# Fitting a nanobody to a helix and loop on a glutaredoxin domain

This site posed a problem of mixed chemistry: a binder had to cover exposed hydrophobic side chains on a helical stretch while accommodating the lysines and polar backbone around them. The target was a glutaredoxin domain-containing protein from Planococcus antarcticus, and the binder was a 125-residue nanobody.

Target sequence: MKISVYTQTGCGPCKLFKMWLRVEEILYEEKNISENKDYLEEFLAFKAKGVPFTLIEEEGHQTQYVGATSTLKNELRRRKEAKQPKL

Starting nanobody: QVQLVESGGGSVQAGGSLRLSCAASGSTSSIKIMGWFRQAPGKEREGVAALYTGFGIAYYANSVKGRFTVSLDNAKNTVYLQMNSLKPEDTALYYCAAASEYTSSSLSPSIYSYWGQGTQVTVSA

Predicted complex (target, then binder):
Amino acid sequence: MKISVYTQTGCGPCKLFKMWLRVEEILYEEKNISENKDYLEEFLAFKAKGVPFTLIEEEGHQTQYVGATSTLKNELRRRKEAKQPKL
Amino acid sequence: QVQLVESGGGSVQAGGSLRLSCAASGSTSSIKIMGWFRQAPGKEREGVAALYTGFGIAYYANSVKGRFTVSLDNAKNTVYLQMNSLKPEDTALYYCAAASEYTSSSLSPSIYSYWGQGTQVTVSA
């Protein structure tokens, strides 16, 4: 499972969501669209409506979320618990 | 706090050209998107062009593609709209707008927080 979070500089909701991800021990890649043209172009190609914008990629499937909603947070917890073998 | 001032409007014959300017002042480093909008009498305000300022990515309404070009002079904090091959239906009050948050909806007026007062463009047949 690969999690990408598109952010922009100065985004309060992005900062709070990153803190939540760290507390939950959820691994993710931050893609700051203020700092990288390729990340901005990806964000626009997905027709994203705002930041934070979260992309979950798992076994060839891709799911997109706009904002740090309870729906997203519940889904991330569910996927984390399903994918954490203790080996 | 961003202030926007448009200039360069006027009257021109069909087929002519005008260049609009939008000078930005205040907290200009926060601007992520600059947009050009227009409103003809009795019509809703419509998106014409937008520029993602950090990397110069531009979007255009279908009605103006190939005729209008948006550009940025970072040193002057000024966005330009070059309007070529003007038609009578381009007659409108033209507004500059700015947004501080990225979105793909750059031709929608609802995402813009800062607006100029407008400059009139009149195209005679």

All structures and binding effects here were computed rather than measured, so read them as predictions. Numbering is sequential along each chain and follows no antibody scheme.

At the start, the binder's CDR2 loop laid Tyr52, Phe55 and Ile57 along the target between Ser34 and Leu44. In CDR3, Tyr102 met the target's Gln8, Ile33, Leu40 and Phe43, while binder residues 103 to 105 engaged the target loop from Lys47 to Lys49. Each trial made substitutions in the best binder so far, called the parent sequence.

## 1. Position 104

Set against the parent sequence, the serine 104 to valine variant was predicted to bind far worse. Ser104 had hydrogen-bonded to the backbone of the target's Lys47 and Ala48, whereas the variant could not be placed reliably. Valine has no hydroxyl and branches near the main chain, and either feature may have spoiled that fit.

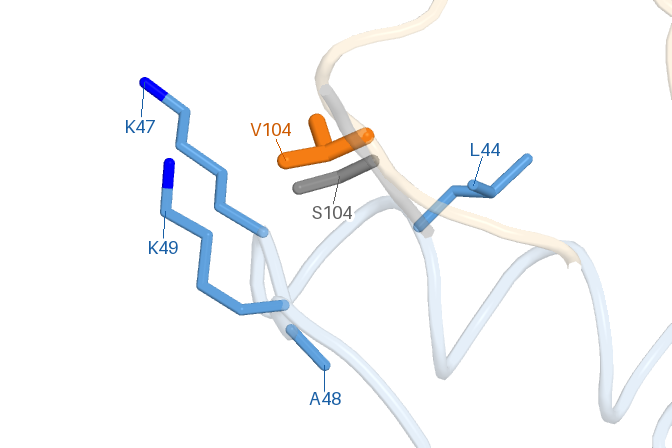
Serine 104 to valine near target Lys47 and Ala48, with the old side chain gray, the new one orange and target residues blue. Only one of the repeated predictions is pictured each time, with dashes for its possible hydrogen bonds; the text follows the consensus of the predictions, so the two can differ.

## 2. Positions 103 and 106

The predicted outcome of threonine 103 to aspartate with serine 106 to glycine was a loss of binding. Asp103 lay against the target's Lys49 but lacked threonine's hydrogen bond to its backbone. Position 106 made no steady contact either way. The missing bond may have been responsible, though glycine could also have loosened the loop.

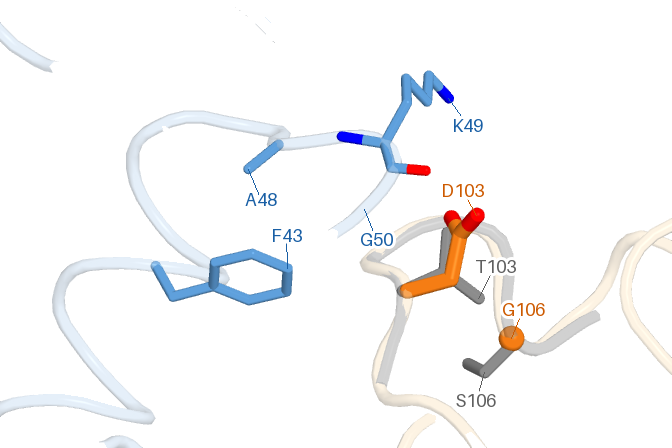
Threonine 103 to aspartate and serine 106 to glycine, with target Ala48, Lys49 and Gly50.

## 3. Position 102

Compared with the parent sequence, the binder carrying tyrosine 102 to lysine showed a large loss of predicted affinity. No dependable binding arrangement emerged. Tyrosine had covered the target's Ile33, Leu40 and Phe43, and a flexible, charged chain was probably a poor match for that hydrophobic patch.

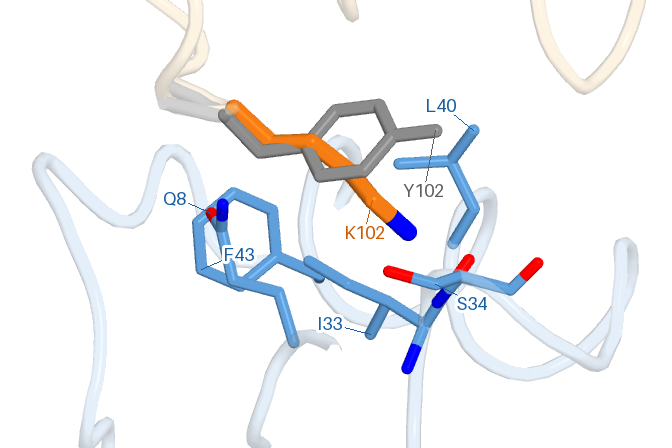
Tyrosine 102 to lysine, overlaid on the parent's pose beside target Ile33, Leu40 and Phe43.

## 4. Positions 52 and 55

Modelling estimated that tyrosine 52 to tryptophan with phenylalanine 55 to isoleucine greatly diminished binding. Tyr52 had rested on the target's Leu44, and Phe55 on its Ser34, Asn36, Lys37 and Leu40. Enlarging one ring and removing the other plausibly disturbed this fit, but the variant's placement was too uncertain to tell.

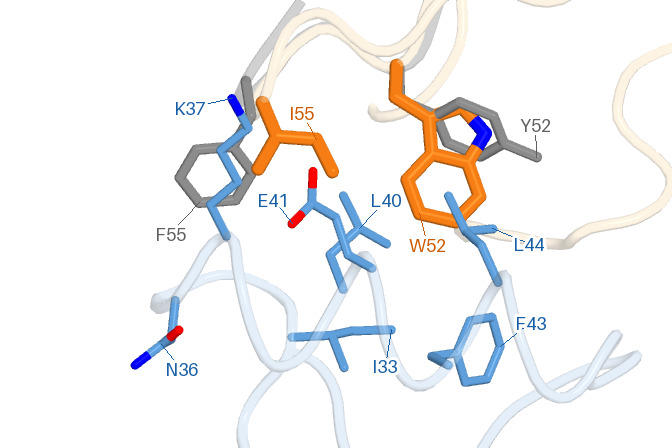
Tyrosine 52 to tryptophan and phenylalanine 55 to isoleucine, overlaid on the parent's pose near target Lys37, Leu40 and Leu44.

## 5. Position 32

With lysine 32 to serine, predicted binding improved. This CDR1 lysine had only grazed the target's Gln8 and Ser34, and serine just brushed Gln8. Elsewhere, the binder's Thr103 settled against target Lys49. Removing a long, positive side chain may have eased the approach to a lysine-rich surface. The variant became the parent sequence.

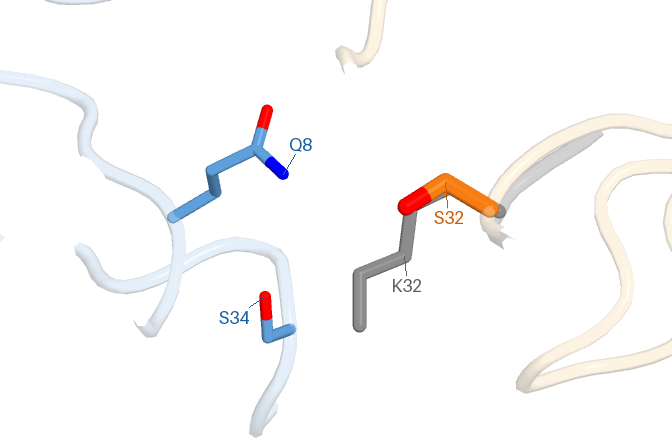
Lysine 32 to serine, with target Gln8 and Ser34.

## 6. Positions 105 and 111

The variant combining serine 105 to aspartate and isoleucine 111 to threonine was superior to the parent sequence in computed binding. Ser105 had hydrogen-bonded to the target's Lys49; aspartate lay against that lysine and formed a salt bridge. Position 111 had no lasting contact before or after, so the charge pair was the likelier cause, although it was not tested alone. Both substitutions were carried forward.

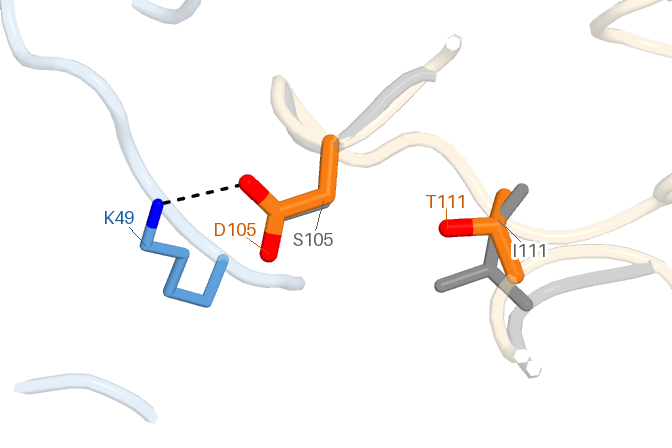
Serine 105 to aspartate and isoleucine 111 to threonine, with target Lys49.

## 7. Positions 52 and 102

The outcome of tyrosine 52 to arginine with tyrosine 102 to histidine was a large predicted loss of binding. Between them, the tyrosines had covered the target's Ile33, Leu40, Phe43 and Leu44. The variant found no convincing position, perhaps because a charged chain and a smaller, more polar ring suited those greasy residues poorly.

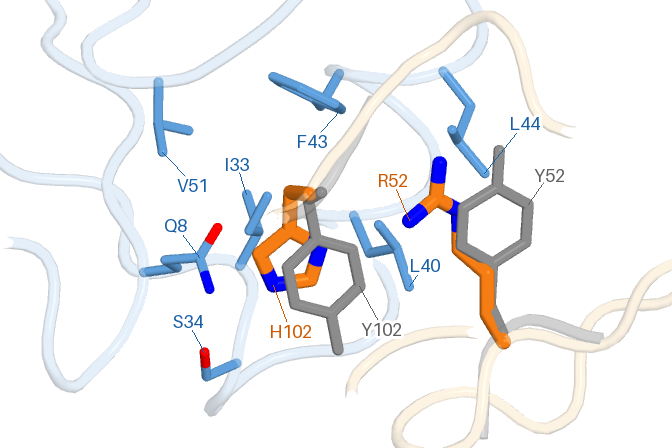
Tyrosine 52 to arginine and tyrosine 102 to histidine, overlaid on the parent's pose near target Ile33, Phe43 and Leu44.

## 8. Positions 52, 100 and 103

The binder carrying tyrosine 52 to isoleucine, serine 100 to arginine and threonine 103 to isoleucine showed far lower predicted affinity than the parent sequence. Ser100 had bonded through its backbone to the target's Gln8, and Thr103 through its hydroxyl to the backbone of target Lys49. Isoleucine cannot supply that hydroxyl, but with three changes and no trustworthy complex, the cause stayed open.

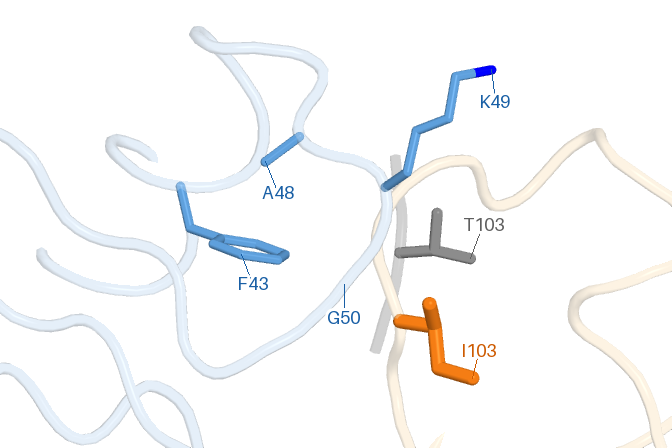
Threonine 103 to isoleucine, with target Phe43, Ala48 and Lys49.

## 9. Positions 55 and 57

Phenylalanine 55 to tryptophan with isoleucine 57 to tryptophan was estimated to diminish binding sharply. Trp55 kept the target's Asn36, Lys37 and Leu40 but lost Ser34 and Glu35. Trp57 retained isoleucine's contacts and added target Glu41. The contacts alone did not explain so large a drop, though two bulky rings may have crowded each other along the helix.

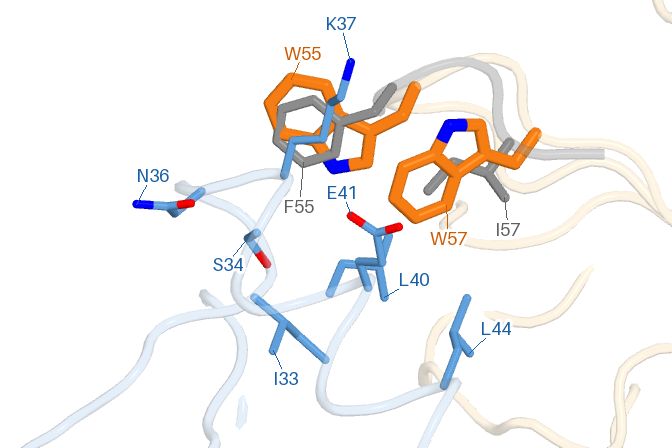
Phenylalanine 55 and isoleucine 57 each changed to tryptophan, with target Lys37, Leu40, Glu41 and Leu44.

## 10. Positions 54, 103 and 104

With glycine 54 to lysine, threonine 103 to serine and serine 104 to threonine, predicted binding suffered badly. Gly54 had made no steady contact, while the other two had held the backbone of target residues 47 to 49. Both hydroxyls survived, yet the binder could not be positioned with confidence. Side-chain shape may have mattered, as may the added positive charge.

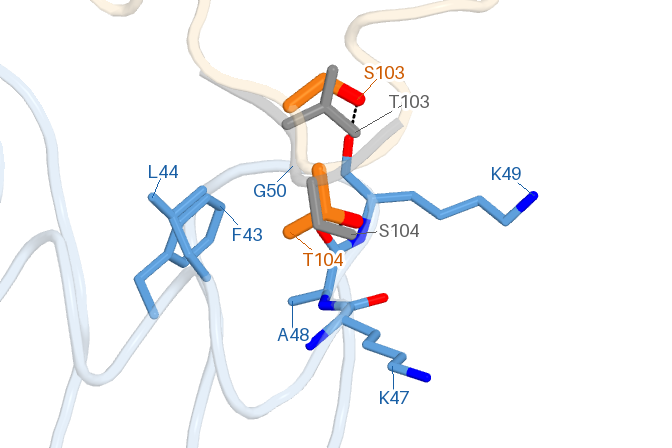
Threonine 103 to serine and serine 104 to threonine, with target Lys47, Ala48 and Lys49.

## 11. Positions 102, 103 and 104

Set against the parent sequence, the variant with tyrosine 102 to valine, threonine 103 to glutamate and serine 104 to tryptophan was far inferior in modelled binding. Val102 still reached the target's Ile33 and Phe43 but not Leu40, and Glu103 lacked the bond to the Lys49 backbone. Trp104 kept backbone hydrogen bonds and spread onto target Leu44, so a large residue could be accommodated. However, the binder's Ile57 lost Leu44 and its Asp105 lost the salt bridge, suggesting that the reshaped loop came at its neighbours' expense.

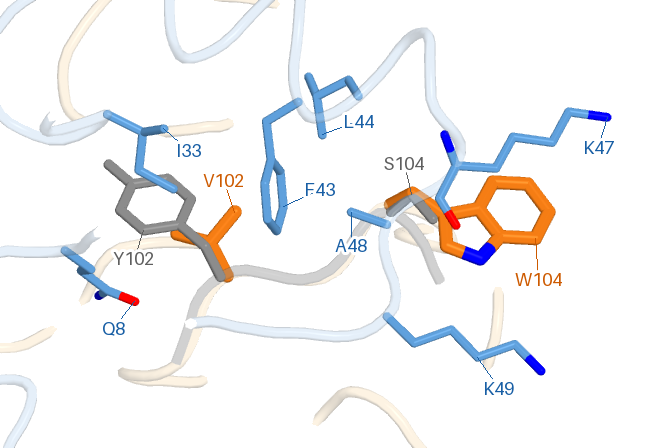
Tyrosine 102 to valine and serine 104 to tryptophan, with target Ile33, Phe43, Leu44 and Lys47.

## 12. Position 55

The predicted outcome of phenylalanine 55 to tyrosine was a large loss of binding. The new hydroxyl hydrogen-bonded to the target backbone from Ile33 to Asn36, and the binder's Tyr52 gained target Leu40. Meanwhile, Ile57 came away from the target's Leu40 and Leu44, and Thr103 no longer nestled against Lys49. Satisfying the hydroxyl may have shifted the binder, costing more in hydrophobic contact than the new bonds repaid.

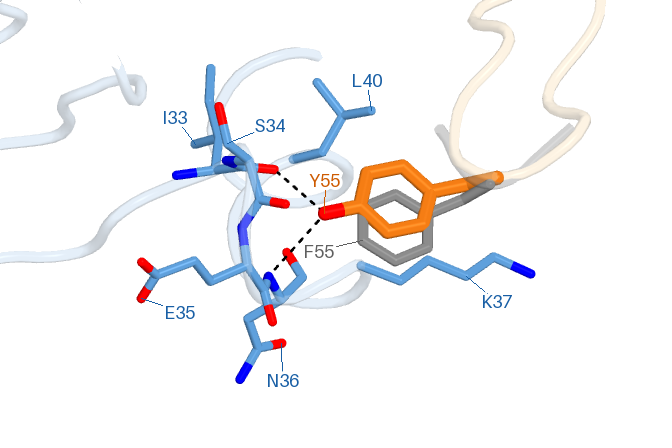
Phenylalanine 55 to tyrosine, with target Ile33 through Lys37 and Leu40.

## 13. Positions 103, 104 and 105

Relative to the parent sequence, the binder carrying threonine 103 to lysine, serine 104 to threonine and aspartate 105 to proline showed a steep loss of computed affinity. Its placement was unresolved. The substitutions removed the acidic partner of target Lys49, put a positive charge nearby and constrained the backbone, any of which could have undone the pairing between the loops.

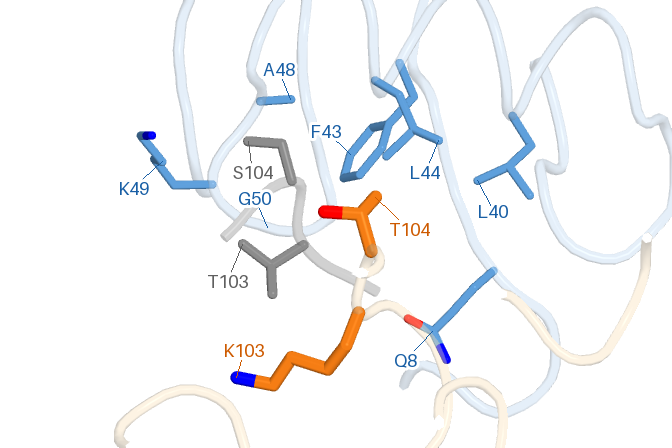
Threonine 103 to lysine and serine 104 to threonine, overlaid on the parent's pose near target Phe43, Ala48 and Lys49.

## 14. Positions 55, 102 and 104

Modelling estimated that phenylalanine 55 to leucine, tyrosine 102 to leucine and serine 104 to glutamate together greatly weakened binding. No reliable complex resulted. Leucine is hydrophobic but lacks the flat faces that had flanked target Leu40, and glutamate's carboxylate cannot donate a hydrogen bond as serine does. Each change may have contributed.

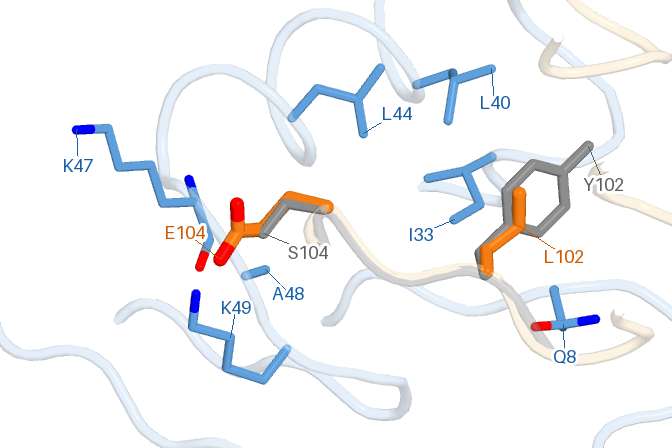
Tyrosine 102 to leucine and serine 104 to glutamate, overlaid on the parent's pose near target Ile33, Leu40 and Lys47.

## 15. Position 32

With serine 32 to alanine, predicted binding was essentially unaffected. The faint contact with target Gln8 disappeared, and the binder's Tyr102 picked up target Ser34. This suggested that the gain in trial 5 came more from removing lysine than from adding a hydroxyl. The parent sequence kept Ser32.

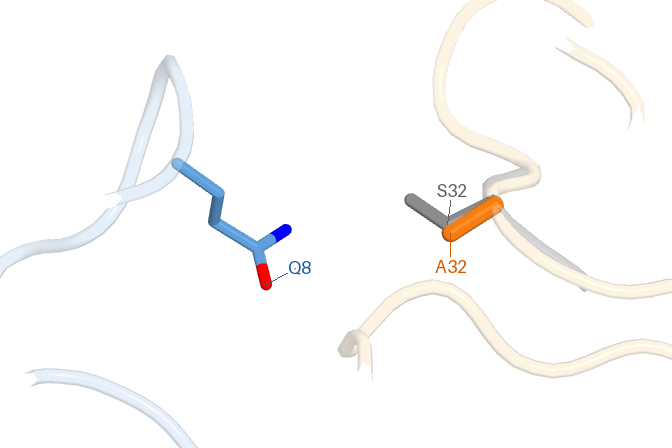
Serine 32 to alanine, with target Gln8.

## 16. Positions 32 and 55

The variant with serine 32 to lysine and phenylalanine 55 to glycine was predicted to bind far less well than the parent sequence. Phenylalanine had spanned target residues 34 to 37 and Leu40, whereas glycine scarcely reached Lys37 and Leu40. The binder's Ile57 also lost Lys37. Lys32, already disfavoured in trial 5, only skimmed the target's Gln8, Thr9 and Ser34, so both substitutions probably hurt.

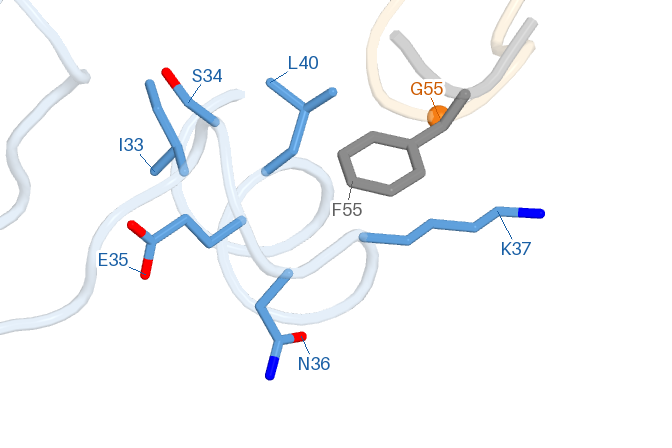
Phenylalanine 55 to glycine, with target Ser34, Asn36, Lys37 and Leu40.

## 17. Positions 54, 55 and 59

The outcome of glycine 54 to glutamine, phenylalanine 55 to tyrosine and tyrosine 59 to arginine was a predicted gain in binding. Unlike glycine, Gln54 lay against the target's Ser34 and hydrogen-bonded to its backbone. Tyr55 bonded to the backbone of target Ile33, Ser34 and Asn36, while position 59 remained in glancing contact with Leu44.

Tyr55 alone had fared far worse in trial 12. This time the binder's Ile57 again lost target Leu44 but held Leu40, and Thr103 stayed against target Lys49. Gln54 may have helped seat the tyrosine with less disruption, although its effect could not be separated from that of Arg59. All three substitutions entered the parent sequence.

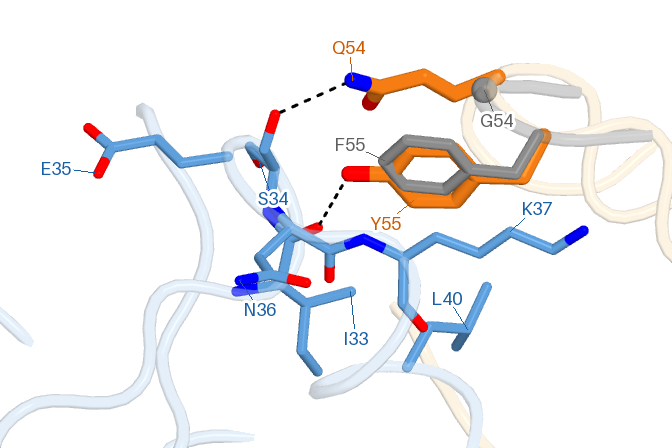
Glycine 54 to glutamine and phenylalanine 55 to tyrosine, with target Ile33, Ser34, Asn36 and Leu40.

## 18. Positions 54, 103 and 104

Compared with the parent sequence, the binder carrying glutamine 54 to lysine, threonine 103 to serine and serine 104 to threonine showed a large loss of predicted affinity. All three original residues had hydrogen-bonded to the target backbone. As in trial 10, no dependable arrangement emerged, so the revised CDR2 did not rescue this combination.

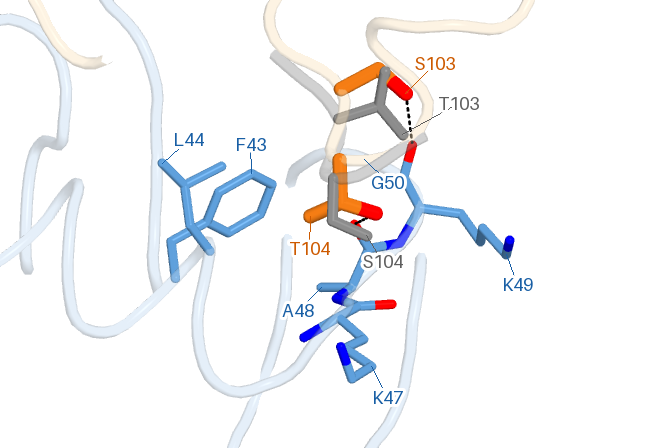
Threonine 103 to serine and serine 104 to threonine, beside target Lys47 through Gly50.

## What this target wants from a binder

The best design came from trial 17 and was predicted to bind far better than the start, with a confidently modelled interface. It had acquired Ser32, Gln54, Tyr55, Arg59, Asp105 and Thr111.

Final nanobody: QVQLVESGGGSVQAGGSLRLSCAASGSTSSISIMGWFRQAPGKEREGVAALYTQYGIARYANSVKGRFTVSLDNAKNTVYLQMNSLKPEDTALYYCAAASEYTSDSLSPSTYSYWGQGTQVTVSA

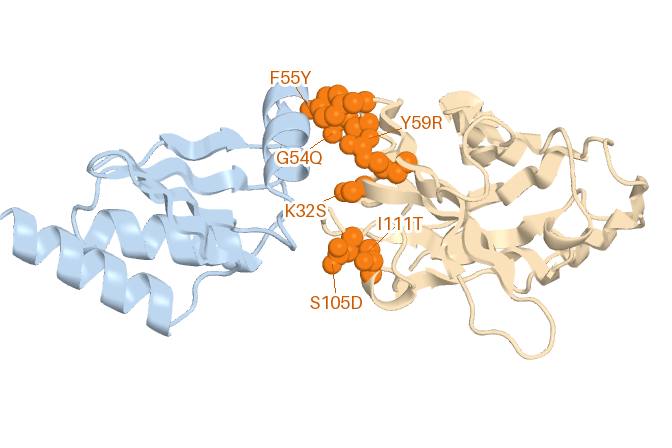
The whole final complex, with the target pale blue, the binder pale orange and side chains that differ from the start as orange spheres.

In CDR3, the predictions favoured tyrosine at 102 over the target's Ile33, Leu40 and Phe43, with the backbone of binder residues 100 and 102 bonding to target Gln8. They also favoured the small hydroxyl side chains of Thr103 and Ser104 against the target's loop backbone, followed by an acidic Asp105 facing target Lys49.

In CDR2, they favoured Tyr52 and Ile57 along the hydrophobic side of the helix and a single aromatic ring at 55: phenylalanine, or tyrosine when accompanied by Gln54 and Arg59. In CDR1, a small residue at 32 was preferred, and serine there hydrogen-bonded to target Gln8 in the final model.

The predictions argued against lysine at 32 or 102 and valine at 104. Less directly, since these came in combinations, they also discouraged removing the rings at 52 and 55, pairing tryptophans at 55 and 57, and even swapping the threonine and serine at 103 and 104. New hydrogen bonds appeared to pay off only when most of the existing packing survived.